The starting design was a 114-residue nanobody modelled against a RelE/ParE family toxin from a type II toxin-antitoxin system of Sphingomonas sp.

Target sequence: MKIVWTPVAEVDRDRIWMFLAEQSVVGADKVEARLHQRLESLRGVPRQGRPIAEGRRELSIPDIQLRVIYRIAPEENAVRILRLWSTRQNREGP

Starting nanobody: QVQLVESGGGLVQVGGSLRLSCVVSGSIDDNYRLGWYRQAPGKRREMVADIGSAGGAYYAGSVKGRFTISRDNAKKTSYLQMNNVKPEDTGVYYCRLLGAGIYWGQGTQVTVSS

Predicted starting complex, target first:
Amino acid sequence: MKIVWTPVAEVDRDRIWMFLAEQSVVGADKVEARLHQRLESLRGVPRQGRPIAEGRRELSIPDIQLRVIYRIAPEENAVRILRLWSTRQNREGP
Amino acid sequence: QVQLVESGGGLVQVGGSLRLSCVVSGSIDDNYRLGWYRQAPGKRREMVADIGSAGGAYYAGSVKGRFTISRDNAKKTSYLQMNNVKPEDTGVYYCRLLGAGIYWGQGTQVTVSS
């Protein structure tokens, strides 16, 4: 399956990187690389995230303190990334 | 394999402008960050600007308001517009791609003269 990012999720990703980069660009880069690795696993094992409301799934990546909200779209042969947020800042995404 | 080719470096007068380009070639997903780093003689390489796939731009404090990073995803190209350049902007400018790994260009020299 392919990975498709929604515009909102891409903005989430940029915002998280910029927040981390204020503290350490090297650290932000490591988080980005690890996120990339973890999302590649969804191509082959799309159901690994836990089911949540409205047909969505949540992939928790505790080592970088991120959660990925996504949906499997079989008609597109895709995993659609809907939201991304950090548990590190004690923030909730929508 | 991913390759990065910078262009646009050269000599520029203090207060002048210069535009750097970085073309990405090879097979890669659209979800990567593009950045510009620089290294002055005797100093460590430092981040200048970075732009994410959604167009969110980040700048080092020393260049805010003077430099603008942009990208054209269709052309797989990053641009660094350098305005009101100062002597401290002199150095080798490197394009960087951050995806599953980190890739660097060969560098392009920018020299600011009075």
């Amino acid at each position: 399956m392919k990975i498709v990012w929604t515009p909102v999720a891409e903005v989430d990703r940029d915002r998280i990187w910029m927040f981390l980069a204020e503290q350490s660009v090297v650290g932000a880069d490591k988080v980005e690389a690890r996120l990339h690795q973890r999302l590649e696993s969804l191509r082959g094992v799309p159901r690994q995230g836990r089911p949540i409301a409205e047909g969505r799934r949540e992939l928790s990546i505790p080592d970088i303190q991120l959660r990925v909200i996504y949906r499997i779209a079989p008609e597109e042969n895709a995993v659609r990334i809907l939201r991304l947020w950090s548990t590190r800042q004690n923030r909730e995404g929508p | 394999q991913v390759q990065l080719v910078e262009s646009g470096g050269g000599l520029v007068q203090v207060g002048g402008s210069l535009r750097l380009s970085c073309v990405v070639s090879g097979s890669i997903d659209d979800n990567y960050r593009l950045g510009w780093y620089r290294q002055a003689p005797g100093k460590r390489r430092e981040m200048v600007a970075d732009i994410g796939s959604a167009g969110g731009a980040y700048y080092a404090g020393s260049v805010k308001g003077r430099f603008t990073i942009s990208r054209d995803n269709a052309k797989k190209t990053s641009y660094l517009q350098m305005n009101n350049v100062k002597p401290e902007d002199t150095g080798v400018y490197y394009c960087r791609l951050l995806g599953a790994g980190i890739y660097w260009g060969q560098g392009t020299q920018v020299t600011v003269s009075s």

Numbering runs sequentially along each chain, without an antibody scheme. Every structure and outcome here was computed, and none was measured at the bench.

The nanobody sat against a largely helical face of the toxin. In CDR1, Arg33 formed a salt bridge with target Asp14 and lay against target Trp17. CDR2 offered backbone hydrogen bonds to the same aspartate, while its Asp50 and Tyr58 also met the tryptophan. In CDR3, Arg96 paired with target Asp29, and Leu98 and Ala100 reached target Glu32 and His36, respectively.

## Round 1: Arg33 to Phe

Binder Arg33, which paired with target Asp14 and rested on Trp17, became Phe. The modelled interaction got weaker. The nanobody shifted to a different pose, with Phe33 against target Trp5, Glu10 and Arg13. Losing the positive charge probably removed an anchor for the original arrangement.

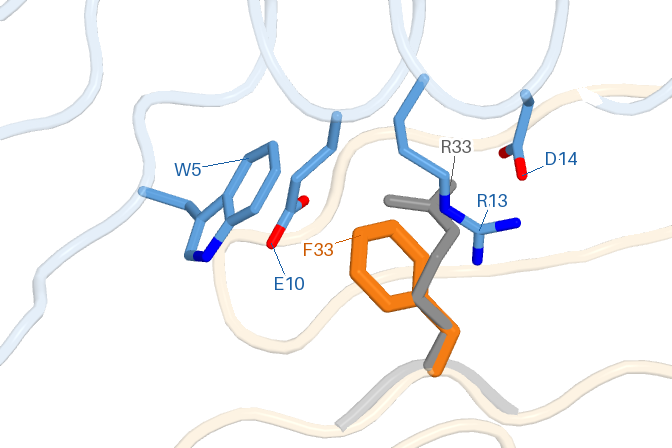
Arg33 to Phe near target Trp5, Glu10, Arg13 and Asp14, with the old binder laid onto the new pose (old side chain gray, new orange, target blue). Here and below, any dashes link polar atoms that lie close in one sampled model; only those that persist from model to model count as bonds in the text.

## Round 2: Arg33 to Trp

The same arginine, partner to target Asp14 and Trp17, was replaced by Trp. The predicted loss was large, and no reliable pose emerged. An indole offers ample surface, but it cannot form a salt bridge and may have been too broad here.

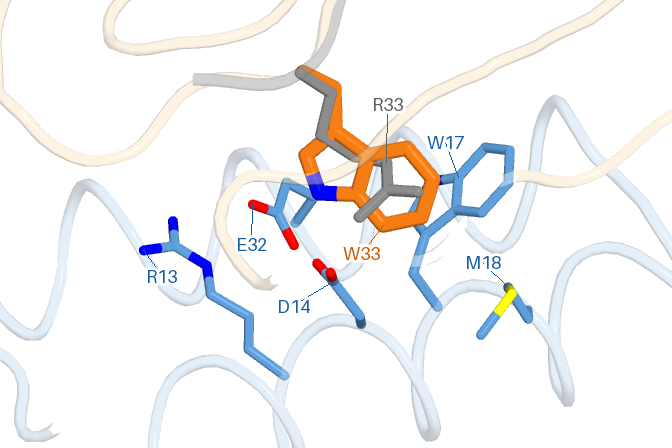
Arg33 to Trp, overlaid on the earlier pose near target Asp14, Trp17 and Glu32.

## Round 3: Gly52 to Ala

Binder Gly52, in CDR2, only grazed target Asp14. Mutated to Ala, the design came out behind in the prediction. Ala52 still grazed the aspartate, but binder Ala54 and Gly55 lost their backbone hydrogen bonds to it, and Ala54 left target Val11. Binder Tyr37 gained contacts with target Val25 and Asp29, evidently too little to compensate. Even a methyl group seemed to disturb the loop.

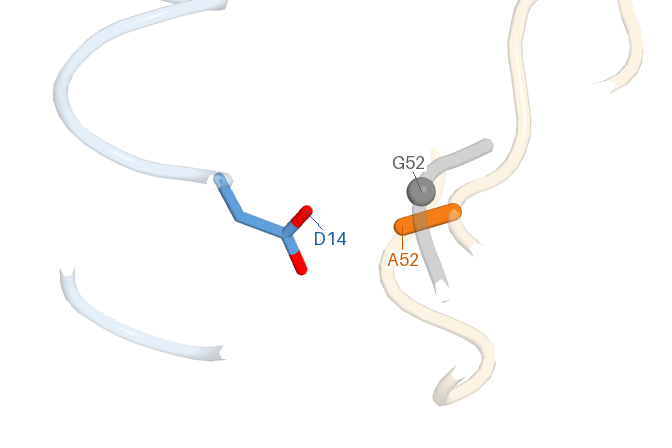
Gly52 to Ala beside target Asp14.

## Round 4: Asp50 to Val

Binder Asp50, which lay against target Trp17, was changed to Val. This variant was far inferior by the score and could not be placed with confidence. A hydrophobic residue might seem a natural partner for tryptophan, but the carboxylate may have had another job, perhaps steadying the nanobody's own Arg33.

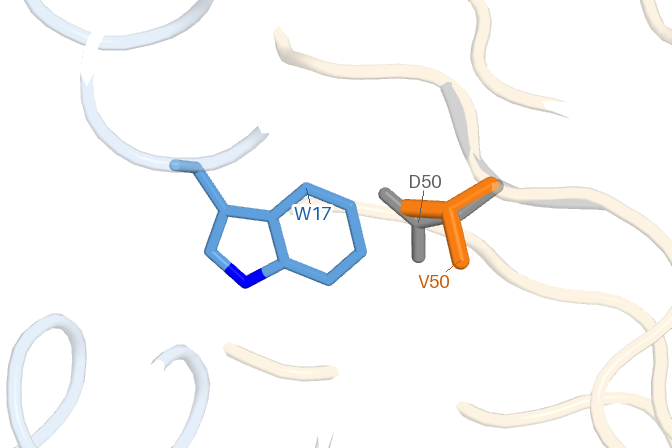
Valine in place of Asp50, overlaid on the earlier pose beside target Trp17.

## Round 5: Gly52 to Asn

Asn replaced binder Gly52 at its glancing contact with target Asp14. The modelled interaction became much weaker, leaving no trustworthy pose. As with Ala, the loop probably lacked room for a side chain or needed a backbone shape that glycine adopts easily.

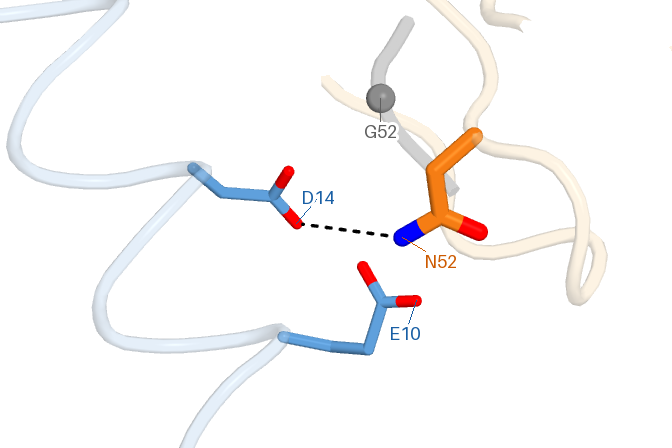
Gly52 to Asn near target Glu10 and Asp14.

## Round 6: Asp50 to Ile

Binder Asp50, the neighbor of target Trp17, was next mutated to Ile. The design fell far behind in the prediction, with its placement uncertain. Val and Ile are both nonpolar and branch close to the backbone, so either lost charge or awkward shape could have been responsible.

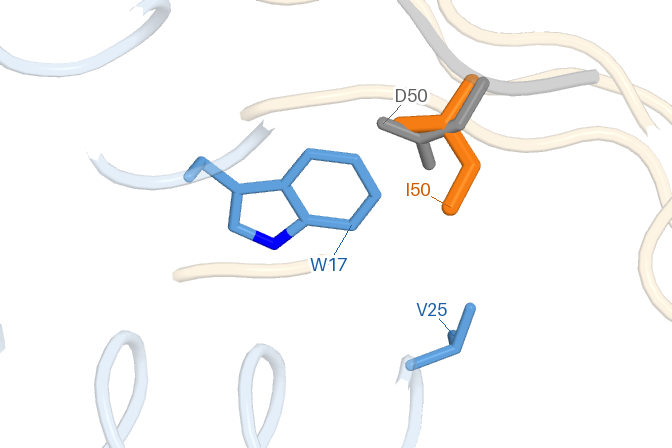
Asp50 to Ile near target Trp17 and Val25.

## Round 7: Arg33 to Gln

Gln took the place of binder Arg33 against target Asp14 and Trp17. A large predicted loss followed, without a dependable pose. Glutamine can donate hydrogen bonds but is shorter and neutral. All three replacements thus suggested that the site needed arginine's charge and reach.

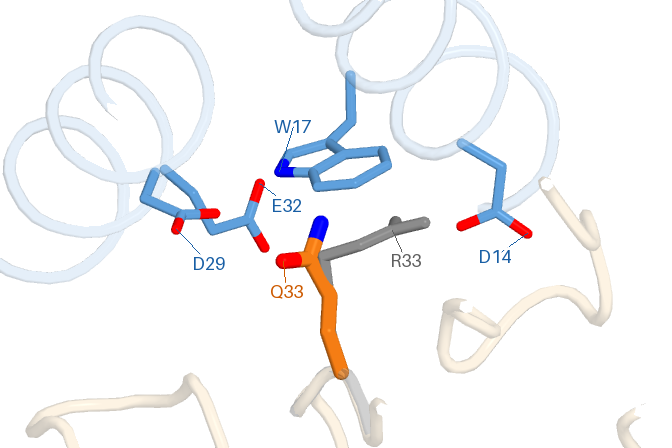
Arg33 to Gln, overlaid on the earlier pose near target Asp14, Trp17, Asp29 and Glu32.

## Round 8: Ala54 to Thr

Binder Ala54, which touched target Glu10 and Val11 and bonded to Asp14 through its backbone, became Thr. The result was inferior by the score. Thr54 added a hydrogen bond to Asp14 but left Val11, and binder Gly55 and Gly56 lost their backbone bonds to Asp14. One new bond apparently came at the expense of the loop's wider grip.

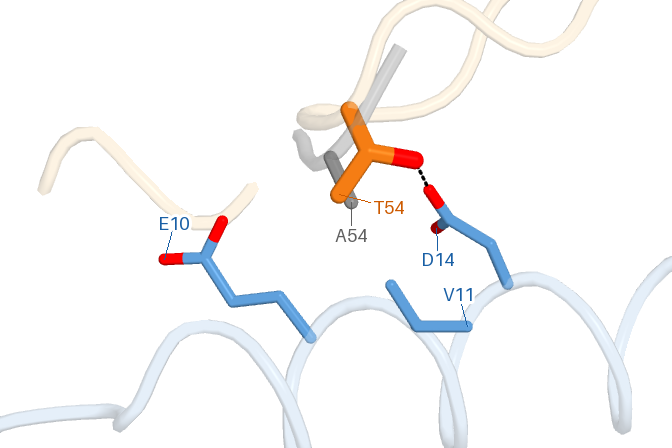
Ala54 to Thr beside target Glu10, Val11 and Asp14.

## Round 9: Ile102 to Glu

Binder Ile102, in CDR3, had no lasting contact with the toxin and was changed to Glu. The modelled interaction got stronger, making this the best design so far. Glu102 made no steady contact either, and binder Tyr58 lost touch with target Met18. The contacts did not explain the gain.

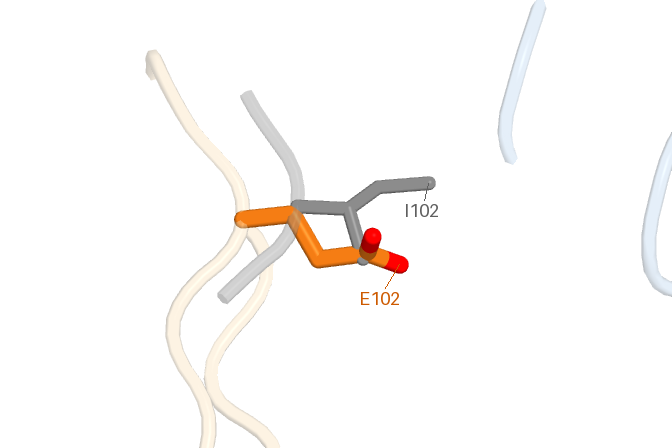
Ile102 to Glu, with no target residue close enough to draw.

## Round 10: Asp30 to Glu

With Glu102 in place, binder Asp30, a CDR1 residue without a regular target partner, was lengthened to Glu. The prediction was essentially unchanged, and the mutation was not kept. Glu30 just brushed target Ile3, probably too lightly to matter.

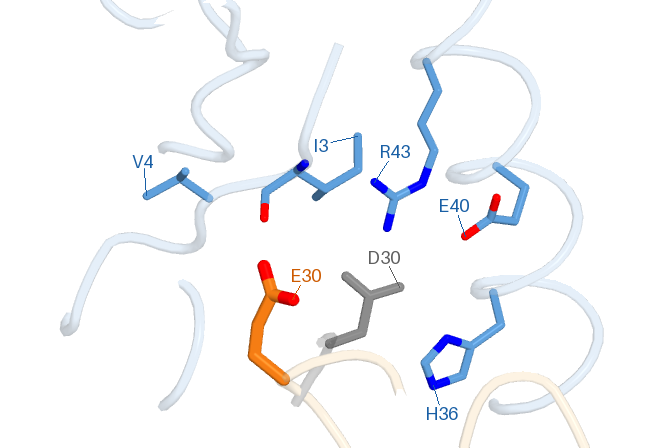
Asp30 to Glu near target Ile3, His36, Glu40 and Arg43.

## Round 11: Gly99 to Pro

Binder Gly99, in CDR3, skimmed target His36 and was mutated to Pro. This brought a predicted gain and was carried forward alongside Glu102. Pro99 settled against target Glu32 and His36, while binder Leu98 gave up its contact with Glu32. The ring likely supplied packing surface and may also have stiffened the loop in a useful shape.

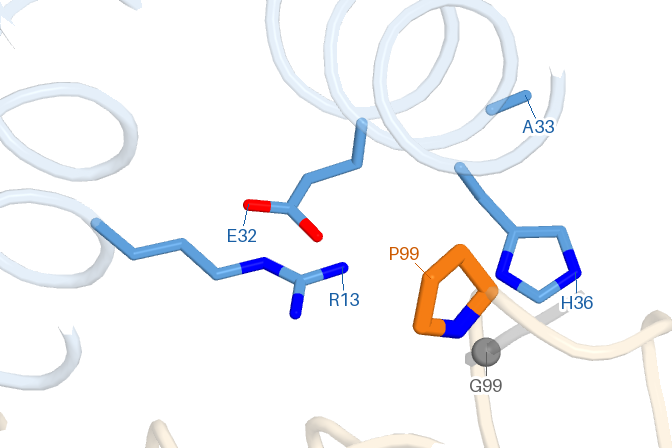
Gly99 to Pro near target Glu32, Ala33 and His36.

## Round 12: Asn31 to Tyr

In the best design so far, binder Asn31 touched target Trp5 and Glu10 and hydrogen-bonded to the latter. With Tyr there, the design came out ahead in the prediction, and the mutation was kept. Tyr31 lay against target Trp5, Glu10 and Arg13 and hydrogen-bonded to Asp14. Its broader surface probably outweighed the loss of the Glu10 bond and of contacts from binder Met47 to target Trp17 and binder Ala54 to target Asp14.

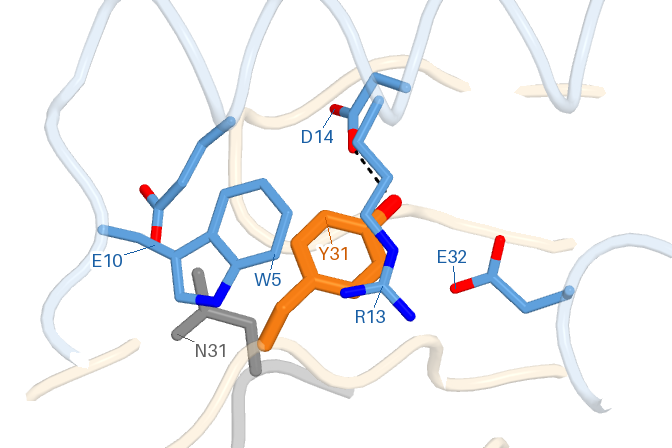
Asn31 to Tyr among target Trp5, Glu10, Arg13 and Asp14.

## Round 13: Ala100 to Pro

Binder Ala100, by now only lightly touching target His36, became Pro. The score held about level, so Ala stayed. Pro100 sat more fully against His36, which also gained a hydrogen bond from binder Asp29, and binder Met47 and Leu98 regained target Trp17 and Glu32, respectively. Extra contacts did not guarantee a predicted gain.

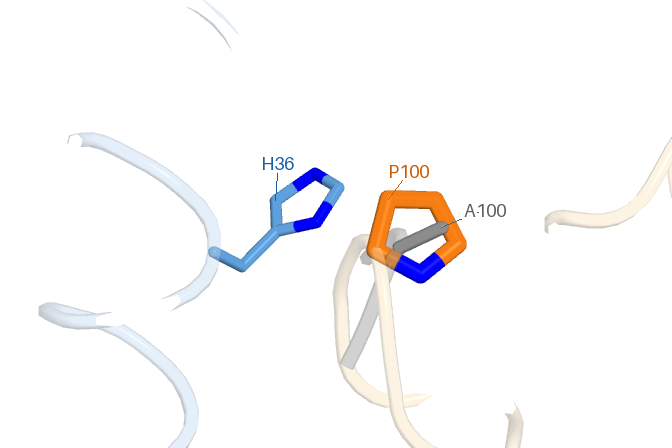
Ala100 to Pro beside target His36.

## Round 14: Tyr31 to Gly

Binder Tyr31, which covered target Trp5, Glu10 and Arg13 and bonded to Asp14, was cut back to Gly. The modelled interaction weakened, and Tyr was retained. Gly31 made only a backbone hydrogen bond to target Arg13, though binder Met47 returned to target Trp17. The missing side-chain packing was the likely cause.

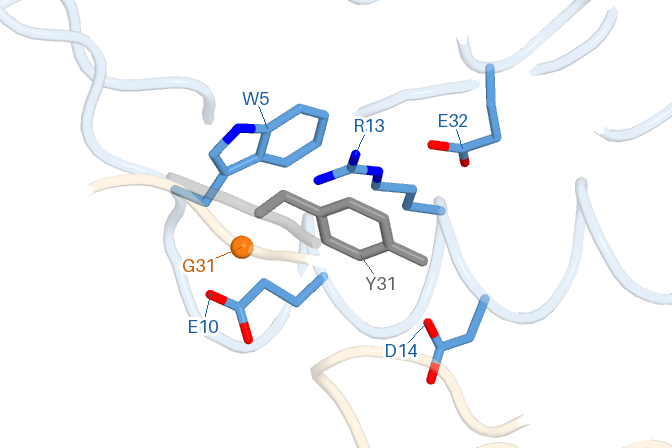
Tyr31 to Gly near target Trp5, Glu10, Arg13 and Asp14.

## Round 15: Tyr31 to Leu

Leu replaced binder Tyr31 at the same patch of target Trp5, Glu10, Arg13 and Asp14. The two designs roughly tied in the prediction, and Tyr remained. Leu31 kept the packing but lacked the Asp14 bond. Meanwhile, binder Asp29 made a backbone hydrogen bond with target Arg43, and binder Asp30 gained a salt bridge to target Arg13 and a hydrogen bond to His36. Bulk seemed to matter more than the hydroxyl, although these new bonds may have compensated for its loss.

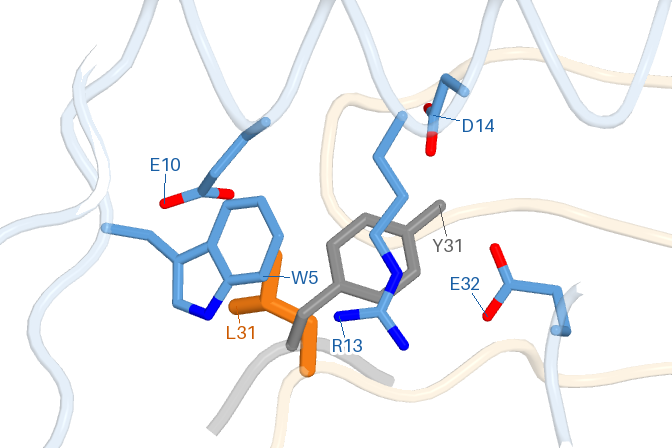
Tyr31 to Leu among target Trp5, Glu10, Arg13 and Asp14.

## Round 16: Gly52 to Asn

Binder Gly52, still in marginal contact with target Asp14, was again mutated to Asn, now alongside Tyr31, Pro99 and Glu102. The variant was far inferior by the score and had no convincing pose. The mutations elsewhere had apparently not eased the constraint on CDR2.

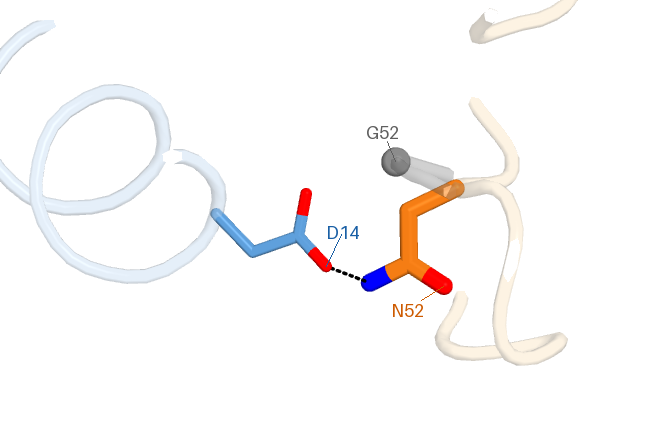
Gly52 to Asn beside target Asp14.

## What the predictions favor

The best design overall came from round 12 and combined Ile102 to Glu, Gly99 to Pro and Asn31 to Tyr. It was far superior to the start by the score, with a confidently modelled interface.

Final nanobody: QVQLVESGGGLVQVGGSLRLSCVVSGSIDDYYRLGWYRQAPGKRREMVADIGSAGGAYYAGSVKGRFTISRDNAKKTSYLQMNNVKPEDTGVYYCRLLPAGEYWGQGTQVTVSS

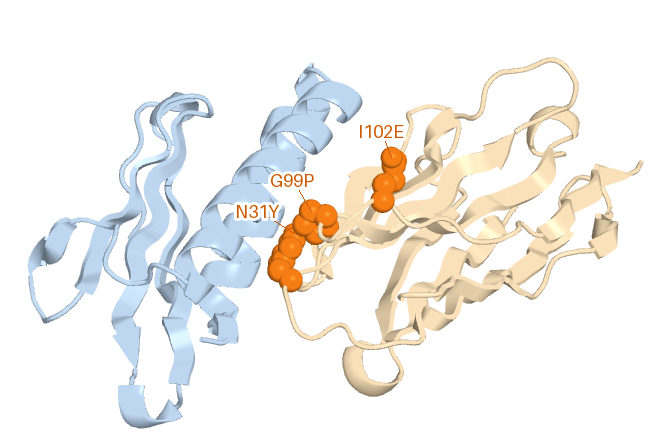
The final complex, with the target pale blue, the binder pale orange and the mutated side chains as orange spheres.

The predictions favor a binder built around target Asp14 and Trp17. That means Arg at binder position 33 for the salt bridge, Asp at 50, and a compact CDR2 with Gly52 and Ala54, so that the backbone of residues 53 to 56 can bond to the aspartate. Around this core, they favor a bulky Tyr or Leu at 31 against target Trp5, Glu10 and Arg13, and Pro at 99 against target Glu32 and His36. Glu at 102 helped for reasons unclear. Binder Tyr58, on target Trp17, Ala21, Glu22 and Val25, and binder Arg96, paired with target Asp29, also carried the interface but were never varied.

The predictions argue against neutral residues at binder position 33, branched hydrophobic ones at 50, a side chain at 52, Thr at 54, and stripping away the side chain at 31.